# Side-chain replacements in a minibinder against a core-binding domain

The surface this binder covers is mostly helical, with exposed aromatic and aliphatic side chains set among arginines and lysines. It belongs to a core-binding (CB) domain-containing protein from Gammaproteobacteria, and the binder is a helical miniprotein of 63 residues.

Target sequence: MSSPFIEQLRADMRLRGYSLKTEKSYLGWVRQYIFFHKKQHPKKLGSNEVREFLSWLANERHVAINTQKTALNALVYLYQKALGITLGDLNFSLATKQRQLPVVLSPNAVVNITLVRLAR

Starting binder: PLVHLPPEERAEFAREFDLSKDGYALKEQLKAENGGEMSPEGEELMDYIYDVMDEELDEMFNQ

In silico complex, binder last:
Amino acid sequence: MSSPFIEQLRADMRLRGYSLKTEKSYLGWVRQYIFFHKKQHPKKLGSNEVREFLSWLANERHVAINTQKTALNALVYLYQKALGITLGDLNFSLATKQRQLPVVLSPNAVVNITLVRLAR
Amino acid sequence: PLVHLPPEERAEFAREFDLSKDGYALKEQLKAENGGEMSPEGEELMDYIYDVMDEELDEMFNQ
Repeated sequence: MSSPFIEQLRADMRLRGYSLKTEKSYLGWVRQYIFFHKKQHPKKLGSNEVREFLSWLANERHVAINTQKTALNALVYLYQKALGITLGDLNFSLATKQRQLPVVLSPNAVVNITLVRLAR
Repeated sequence: PLVHLPPEERAEFAREFDLSKDGYALKEQLKAENGGEMSPEGEELMDYIYDVMDEELDEMFNQ
């Protein structure tokens, strides 16, 4: 039915109090991550492989930023909570400069919008 | 649409589907085929595919 590895993660998430929707979502991302890296055990991989997978999601599958964040959270859970492996600097910008760029929403533009709303 | 395939053709699709690259896209395709929402039949197909993936993990991780 299910792999012992997957069932171990499922039990661990239940002990940590994760919702069933979060549990299903994280397991889906963990499966896709492992298969993306040719079914290698995640303990043999690291932050470079996590970054590669997330970059692929953003650049090749064009998933929304919230979807990218969910995938990141699932992999952070996998490594840091389930495997006990600390990942390096994974706080890379999930949005590319073009996607995340508040160039359209410069600091001045954001301040002006906020001031208009507060004045009301 | 994938959910309209006969059961044996769905099983063959699942065996040949490379989920390493297309799992998210498959889920989005199943939603698009059902008006933007995941149908019960689509959920059943995803569950079956995840079961296949889990069996492959057992084989790879038991070394």

All structures and effects described here come from computation, and none has been measured.

Binder helix 2 meets target Q32, F35 and R61, while helix 3 runs from target K24 past R31 to a hydrophobic patch around F5, I6 and I34. Each mutant is made from, and compared with, the best design so far, which we call the template.

## S20F/D51I

Binder S20, in helix 2, rests against target F35, and binder D51, in helix 3, grazes target M1. Once S20F/D51I is introduced, the predicted interaction persists almost unaltered, so the starting design remains the template. The new phenylalanine still lies on F35, and the isoleucine only brushes M1. The added hydrophobic surface apparently finds little to bury itself against.

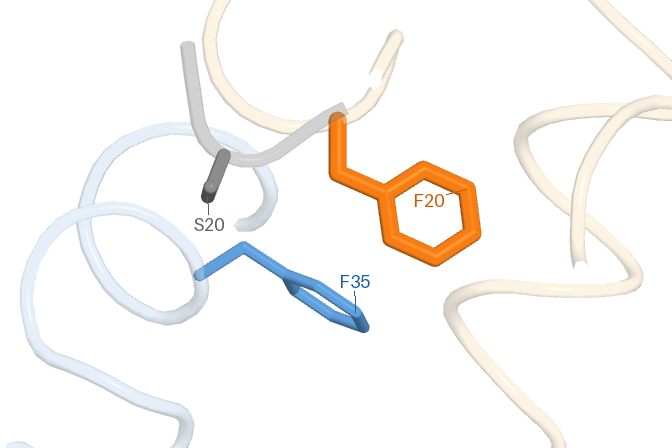
S20F beside target F35, with the old side chain in gray, the new one in orange and the target residue in blue. Each close-up shows one of several predicted models, with close polar atoms joined by dashes; the description keeps to bonds found in a majority of the models.

## S20G/D51Q

The same two binder residues, next to target F35 and M1, now become glycine and glutamine. When you put S20G/D51Q into the binder, predicted affinity rises sharply, and this mutant becomes the template.

G20 lightly touches target Q32, F35, F36, F53 and W56, while Q51 has no lasting contact. Binder L19 now settles onto target R31, Q32 and F35, although binder M53 loses target R31 and binder F61 loses target P42. Removing the side chain may let helix 2 sit closer to the aromatic patch, but this mutant cannot separate the two replacements.

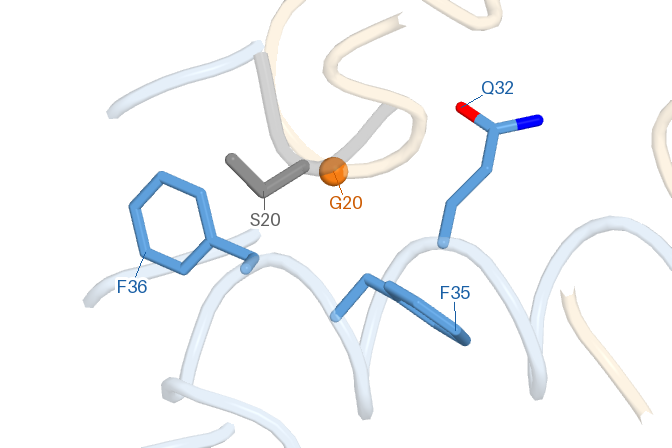
S20G with target Q32, F35 and F36.

## E16Q

E16, in binder helix 1, forms a salt bridge with target R120. When E16Q is introduced into the template, modelled binding is left essentially unchanged, and we keep the glutamate. The glutamine finds no stable partner on the target. An ion pair outside the main site may be worth little, since water can solvate both charges.

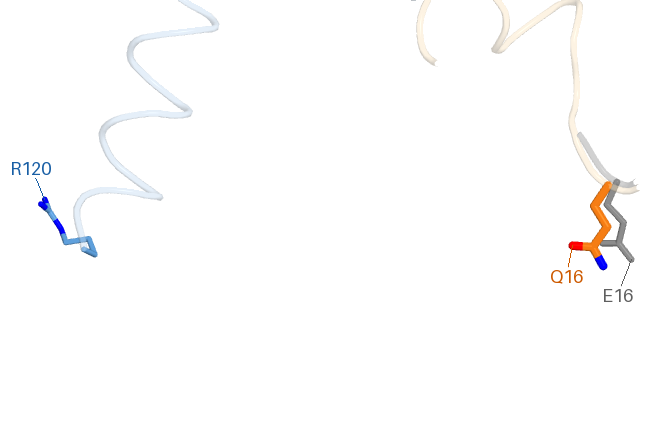
E16Q with target R120.

## E56W

Binder E56, in helix 3, pairs with the charge of target K39. E56W is predicted to be binding-neutral and is not carried forward. The tryptophan lies against the same lysine, and binder L57 loses touch with target S3. Plausibly, contact between the ring and the lysine's methylene groups makes up for the lost salt bridge.

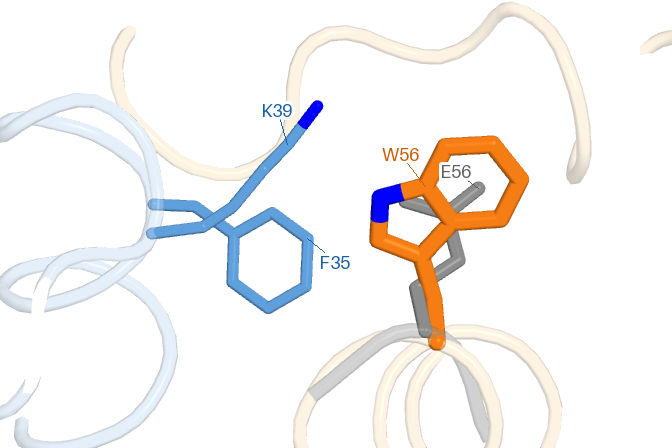
E56W with target F35 and K39.

## A25F/Q29Y

Neither A25 nor Q29, both in binder helix 2, touches the target consistently. Once A25F/Q29Y is introduced, the computed interaction stays much as it was, and the template stands.

F25 reaches target R61 and V63, and Y29 skims target P107 and N108. Elsewhere, binder G20 gains a backbone hydrogen bond to target Q32, but the losses include the salt bridge from binder D47 to target K24. The rings seem to trade one set of contacts for another.

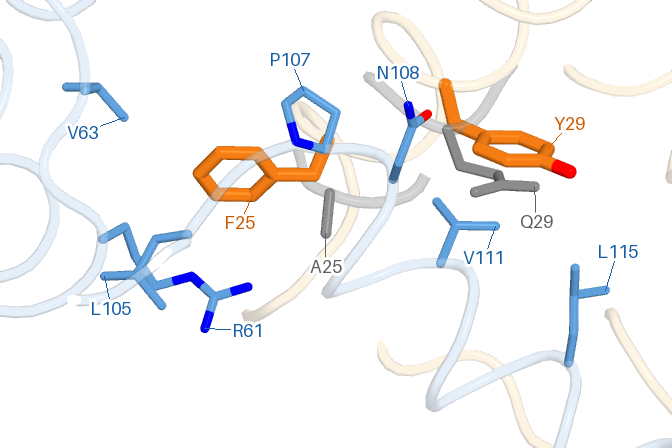
A25F/Q29Y with target residues including R61, V63, P107 and N108.

## Y50T/E56M

In binder helix 3, Y50 lies over target G28 and R31, and E56 pairs with target K39. When you put Y50T/E56M into the binder, predicted affinity falls, so neither replacement is kept.

T50 still reaches R31 but no longer G28, and M56 leans on target F35 with no bridge to K39. A helical glycine leaves a shallow hollow that a ring can cover and a threonine probably cannot. Since position 56 tolerates tryptophan, suspicion falls on Y50T, although it is not tested alone.

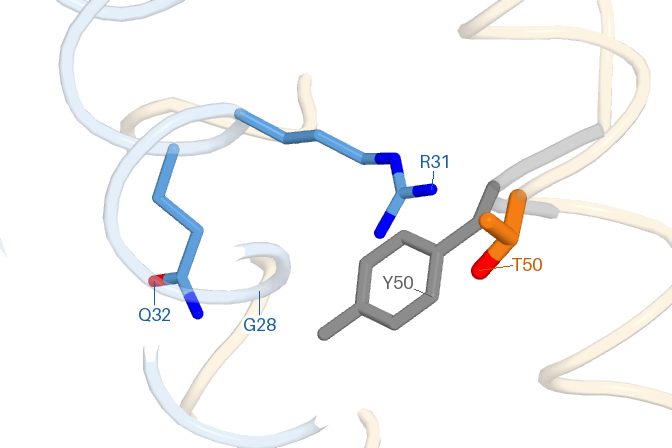
Y50T with target G28, R31 and Q32.

## D58A

Binder D58, late in helix 3, hydrogen-bonds to target S3 and sits against S3 and P4. When D58A is introduced into the template, predicted binding improves, and the alanine is carried forward.

A58 only grazes target S2, S3 and P4, while binder F61 regains target P42 and binder L57 leaves target S3. The lost hydrogen bond may not have repaid the cost of partly desolvating a carboxylate. Alanine is also a much better helix former than aspartate, which could steady this end of the helix.

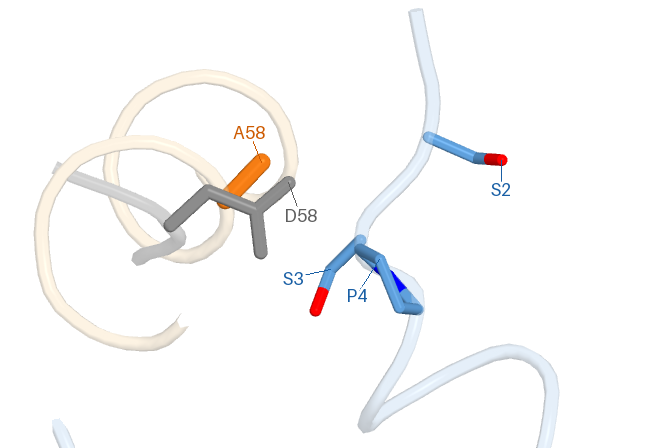
D58A with target S2, S3 and P4.

## D22F/E33K

In binder helix 2, D22 forms a salt bridge with target R61, whereas E33 has no regular partner on the target. D22F/E33K is a large loss for predicted binding and is set aside.

The binder shifts on the target. F22 lands on target A109, K33 makes no lasting contact, and binder L19 comes away from target R31, Q32 and F35. The bridge to R61 may help hold helix 2 in register, though the charge reversal at position 33 could also contribute.

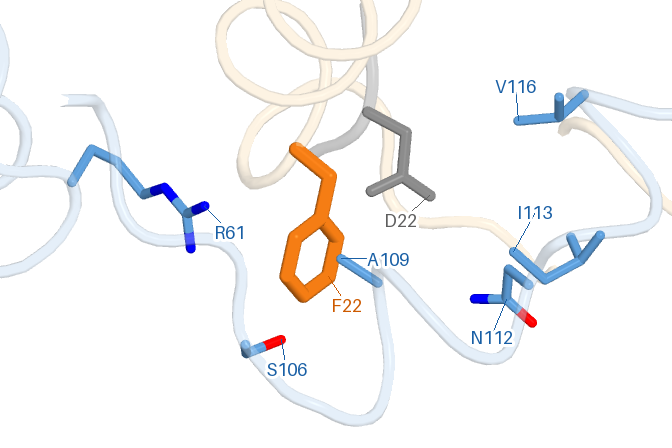
D22F with target residues including R61, S106 and A109.

## L2S

L2, in the binder's N-terminal loop, makes only glancing contact with target R117. Once L2S is introduced, the modelled interaction weakens greatly, so the leucine stays.

The serine holds no contact, and the binder moves. Its L19 loses target R31 and Q32, while its L26 and Y48 pick up target L105 and V116. The leucine's own faint contact does not explain so large an effect. It may instead support the binder's fold.

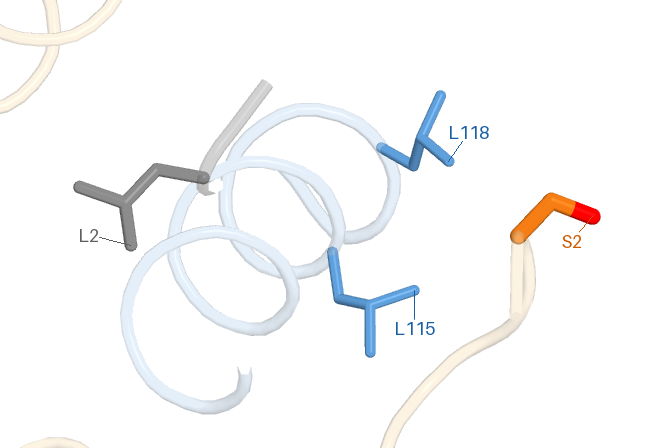
L2S with target L115 and L118.

## G23N/D54N

Binder G23, in helix 2, just reaches target Q32. Binder D54, in helix 3, nestles against target S3 and I6 and forms a salt bridge with target R31. When you put G23N/D54N into the binder, expected affinity falls steeply, and the template is retained.

The mutant cannot be placed reliably on the target, so there are no new contacts to interpret. Crowding at position 23 and loss of charge at position 54 are both possible causes.

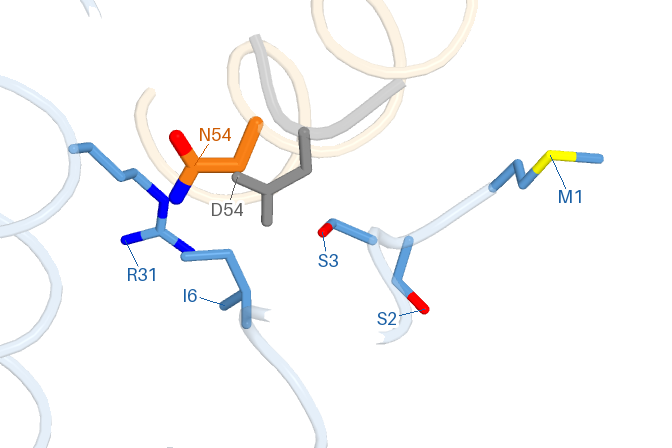
D54N from the G23N/D54N mutant, overlaid on the template's pose with target S3, I6 and R31.

## D54N

Here binder D54, the partner of target R31, is replaced on its own. When D54N is introduced into the template, predicted binding is severely weakened, and the aspartate is kept.

Again no trustworthy complex emerges. This replacement is enough to account for the previous result, which leaves the effect of G23N unknown. Asparagine has nearly the shape of aspartate but no charge, so the ion pair with R31 is probably what matters.

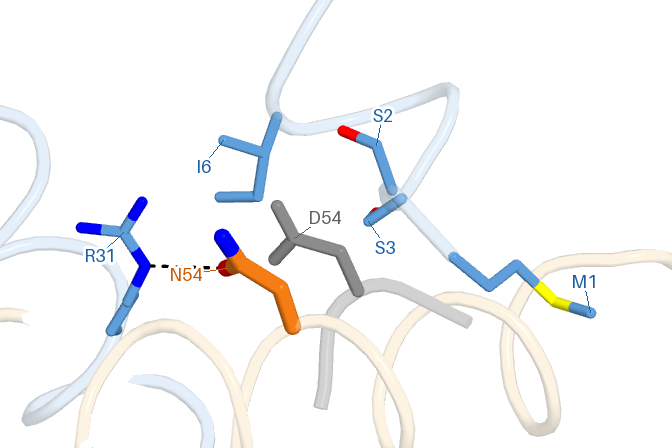
D54N with target M1, S2, S3, I6 and R31.

## D54M

Binder D54 touches the hydrophobic target I6 as well as R31, and this mutant gives the position a flexible, nonpolar side chain. D54M is computed to be a heavy loss for binding and is dropped. The binder's placement is once more uncertain. Whatever methionine might offer I6, it appears unable to stand in for a carboxylate facing the arginine.

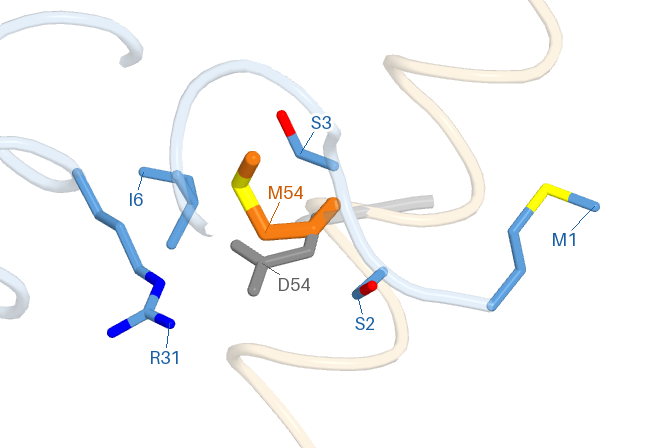
D54M overlaid on the template's pose, with target S3, I6 and R31.

## M53K

Binder M53, in helix 3, leans on target F35. Once M53K is introduced, the predicted interaction strengthens, and this mutant becomes the template.

K53 keeps the contact with F35, and binder L57 adds one with target K39. Lysine's methylene groups can lie along a ring much as methionine does while leaving the amino group solvated. That would explain why it fits, but the contacts give no clear reason for the gain.

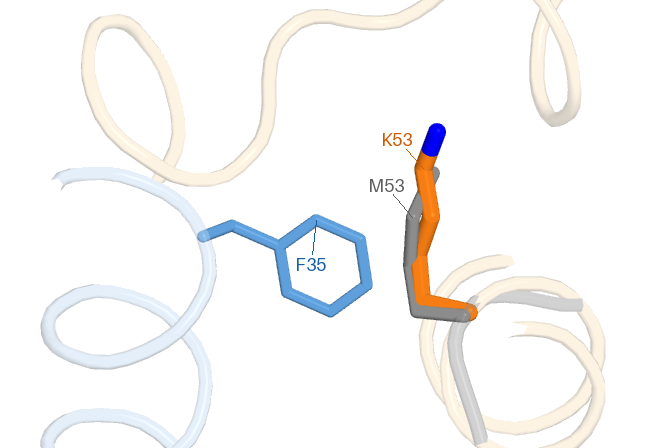
M53K with target F35.

## G20Y

Binder G20 sits in light contact with target Q32, F35, F36, F53 and W56. When you put G20Y into the binder, predicted affinity drops a long way, so the glycine stays.

The tyrosine does engage F35, F36 and W56, which looks attractive on inspection. Its bulk probably keeps helix 2 from seating as well, a cost that the aromatic contacts would not repay.

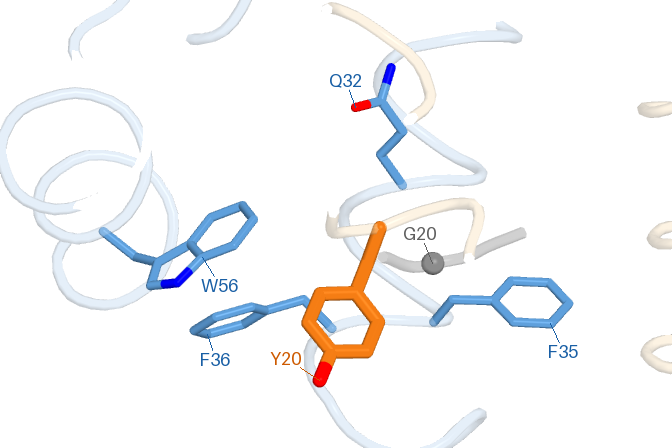
G20Y with target Q32, F35, F36 and W56.

## D22A/Y50W

Binder D22 pairs with target R61, and binder Y50 covers target G28 and R31. When D22A/Y50W is introduced into the template, modelled binding is much weaker, and neither replacement is kept.

W50 retains both of the tyrosine's partners, but A22 has none, and the binder shifts. Its K21 loses a backbone hydrogen bond to target R61, and its Y24 leaves target T67 for target L57 and R61. Both mutants lacking D22 thus move and fare badly, which points to the salt bridge, although each carries a second replacement.

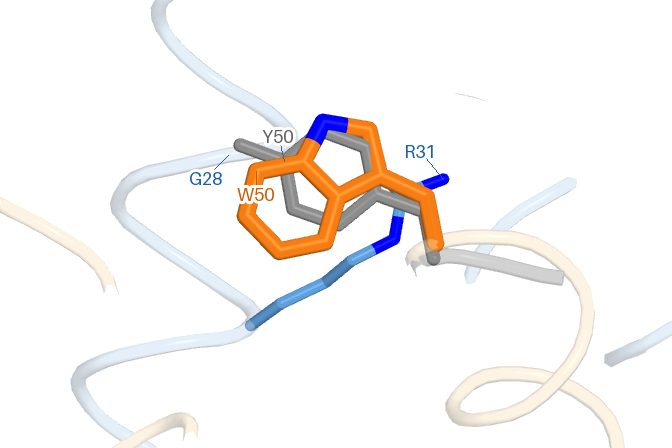
Y50W with target G28 and R31.

## G20K

Binder G20, facing the aromatic patch around target F35, now receives a long, charged side chain. G20K is a major loss for predicted binding, and the template is unchanged.

K20 lies against target F35 and F36. Binder K21 loses target W56, and binder D22 gives up its bridge to target R61 for contacts with target L105 and S106. With tyrosine and lysine both doing poorly, the likely problem is lack of room.

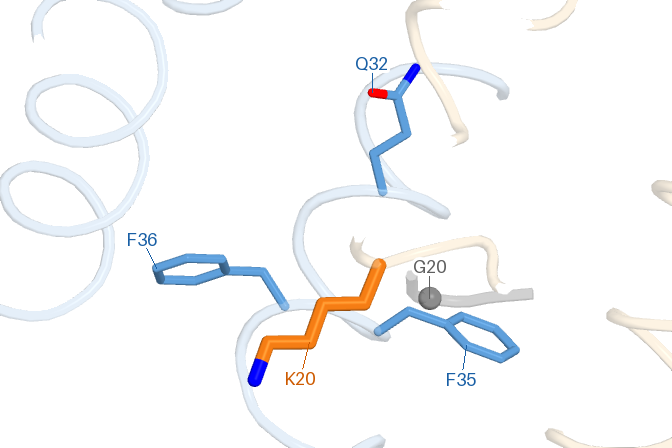
G20K with target Q32, F35 and F36.

## M60E

Binder M60, near the end of helix 3, rests against target K39. Once M60E is introduced, the computed interaction strengthens, and the replacement is kept.

E60 stays against K39. No salt bridge is seen between them, but an acid beside a lysine plausibly improves the local electrostatics. The gain comes even though binder D54 now lies near the like charge of target E7.

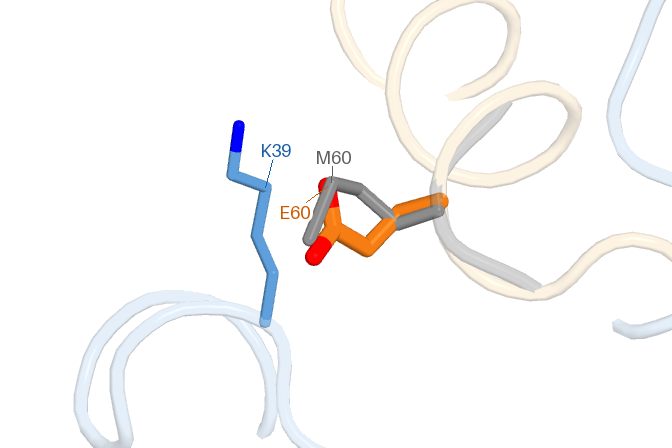
M60E with target K39.

## S20G/D51Q/M53K/D58A/M60E

The best design of the series combines these replacements. It is predicted to bind far better than the starting binder, and its interface is modelled with confidence.

Final binder: PLVHLPPEERAEFAREFDLGKDGYALKEQLKAENGGEMSPEGEELMDYIYQVKDEELAEEFNQ

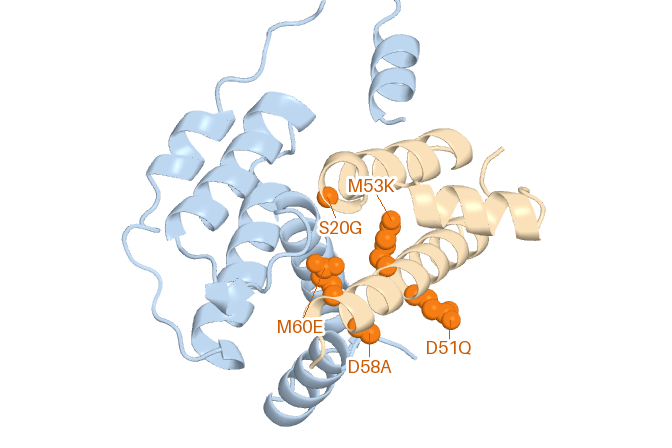
The final complex, with the target in pale blue, the binder in pale orange and the side chains that differ from the start as orange spheres.

## What this target wants from a binder

The predictions favor acidic side chains opposite the target's basic ones. The clearest case is binder D54 against target R31, where neither asparagine nor methionine will do. Binder D22 against target R61 also looks important, though the evidence comes from double mutants. Binder E43 and D47 pair with target K24, and binder E56 and E60 adjoin target K39. Some polar contacts are dispensable, however: the bridges from binder E16 and E56 can each go with little predicted change, and alanine is preferred to the hydrogen-bonding aspartate at position 58.

Between the charges, the models favor a close fit. In helix 2, that means glycine at position 20 over the target's aromatic patch, with binder L19 on target R31, Q32 and F35, and binder Y24 on target W29, V63 and T67. In helix 3, it means lysine in preference to methionine at position 53 and probably a ring at position 50 over target G28. Binder L57 and F61, which are never varied, cover the hydrophobic patch around target F5, I6 and I34.

The predictions argue against bulk at binder position 20, removing the charge at 54 or probably 22, and replacing L2 with serine. Extra rings at positions 25, 29 and 56 bring no predicted gain.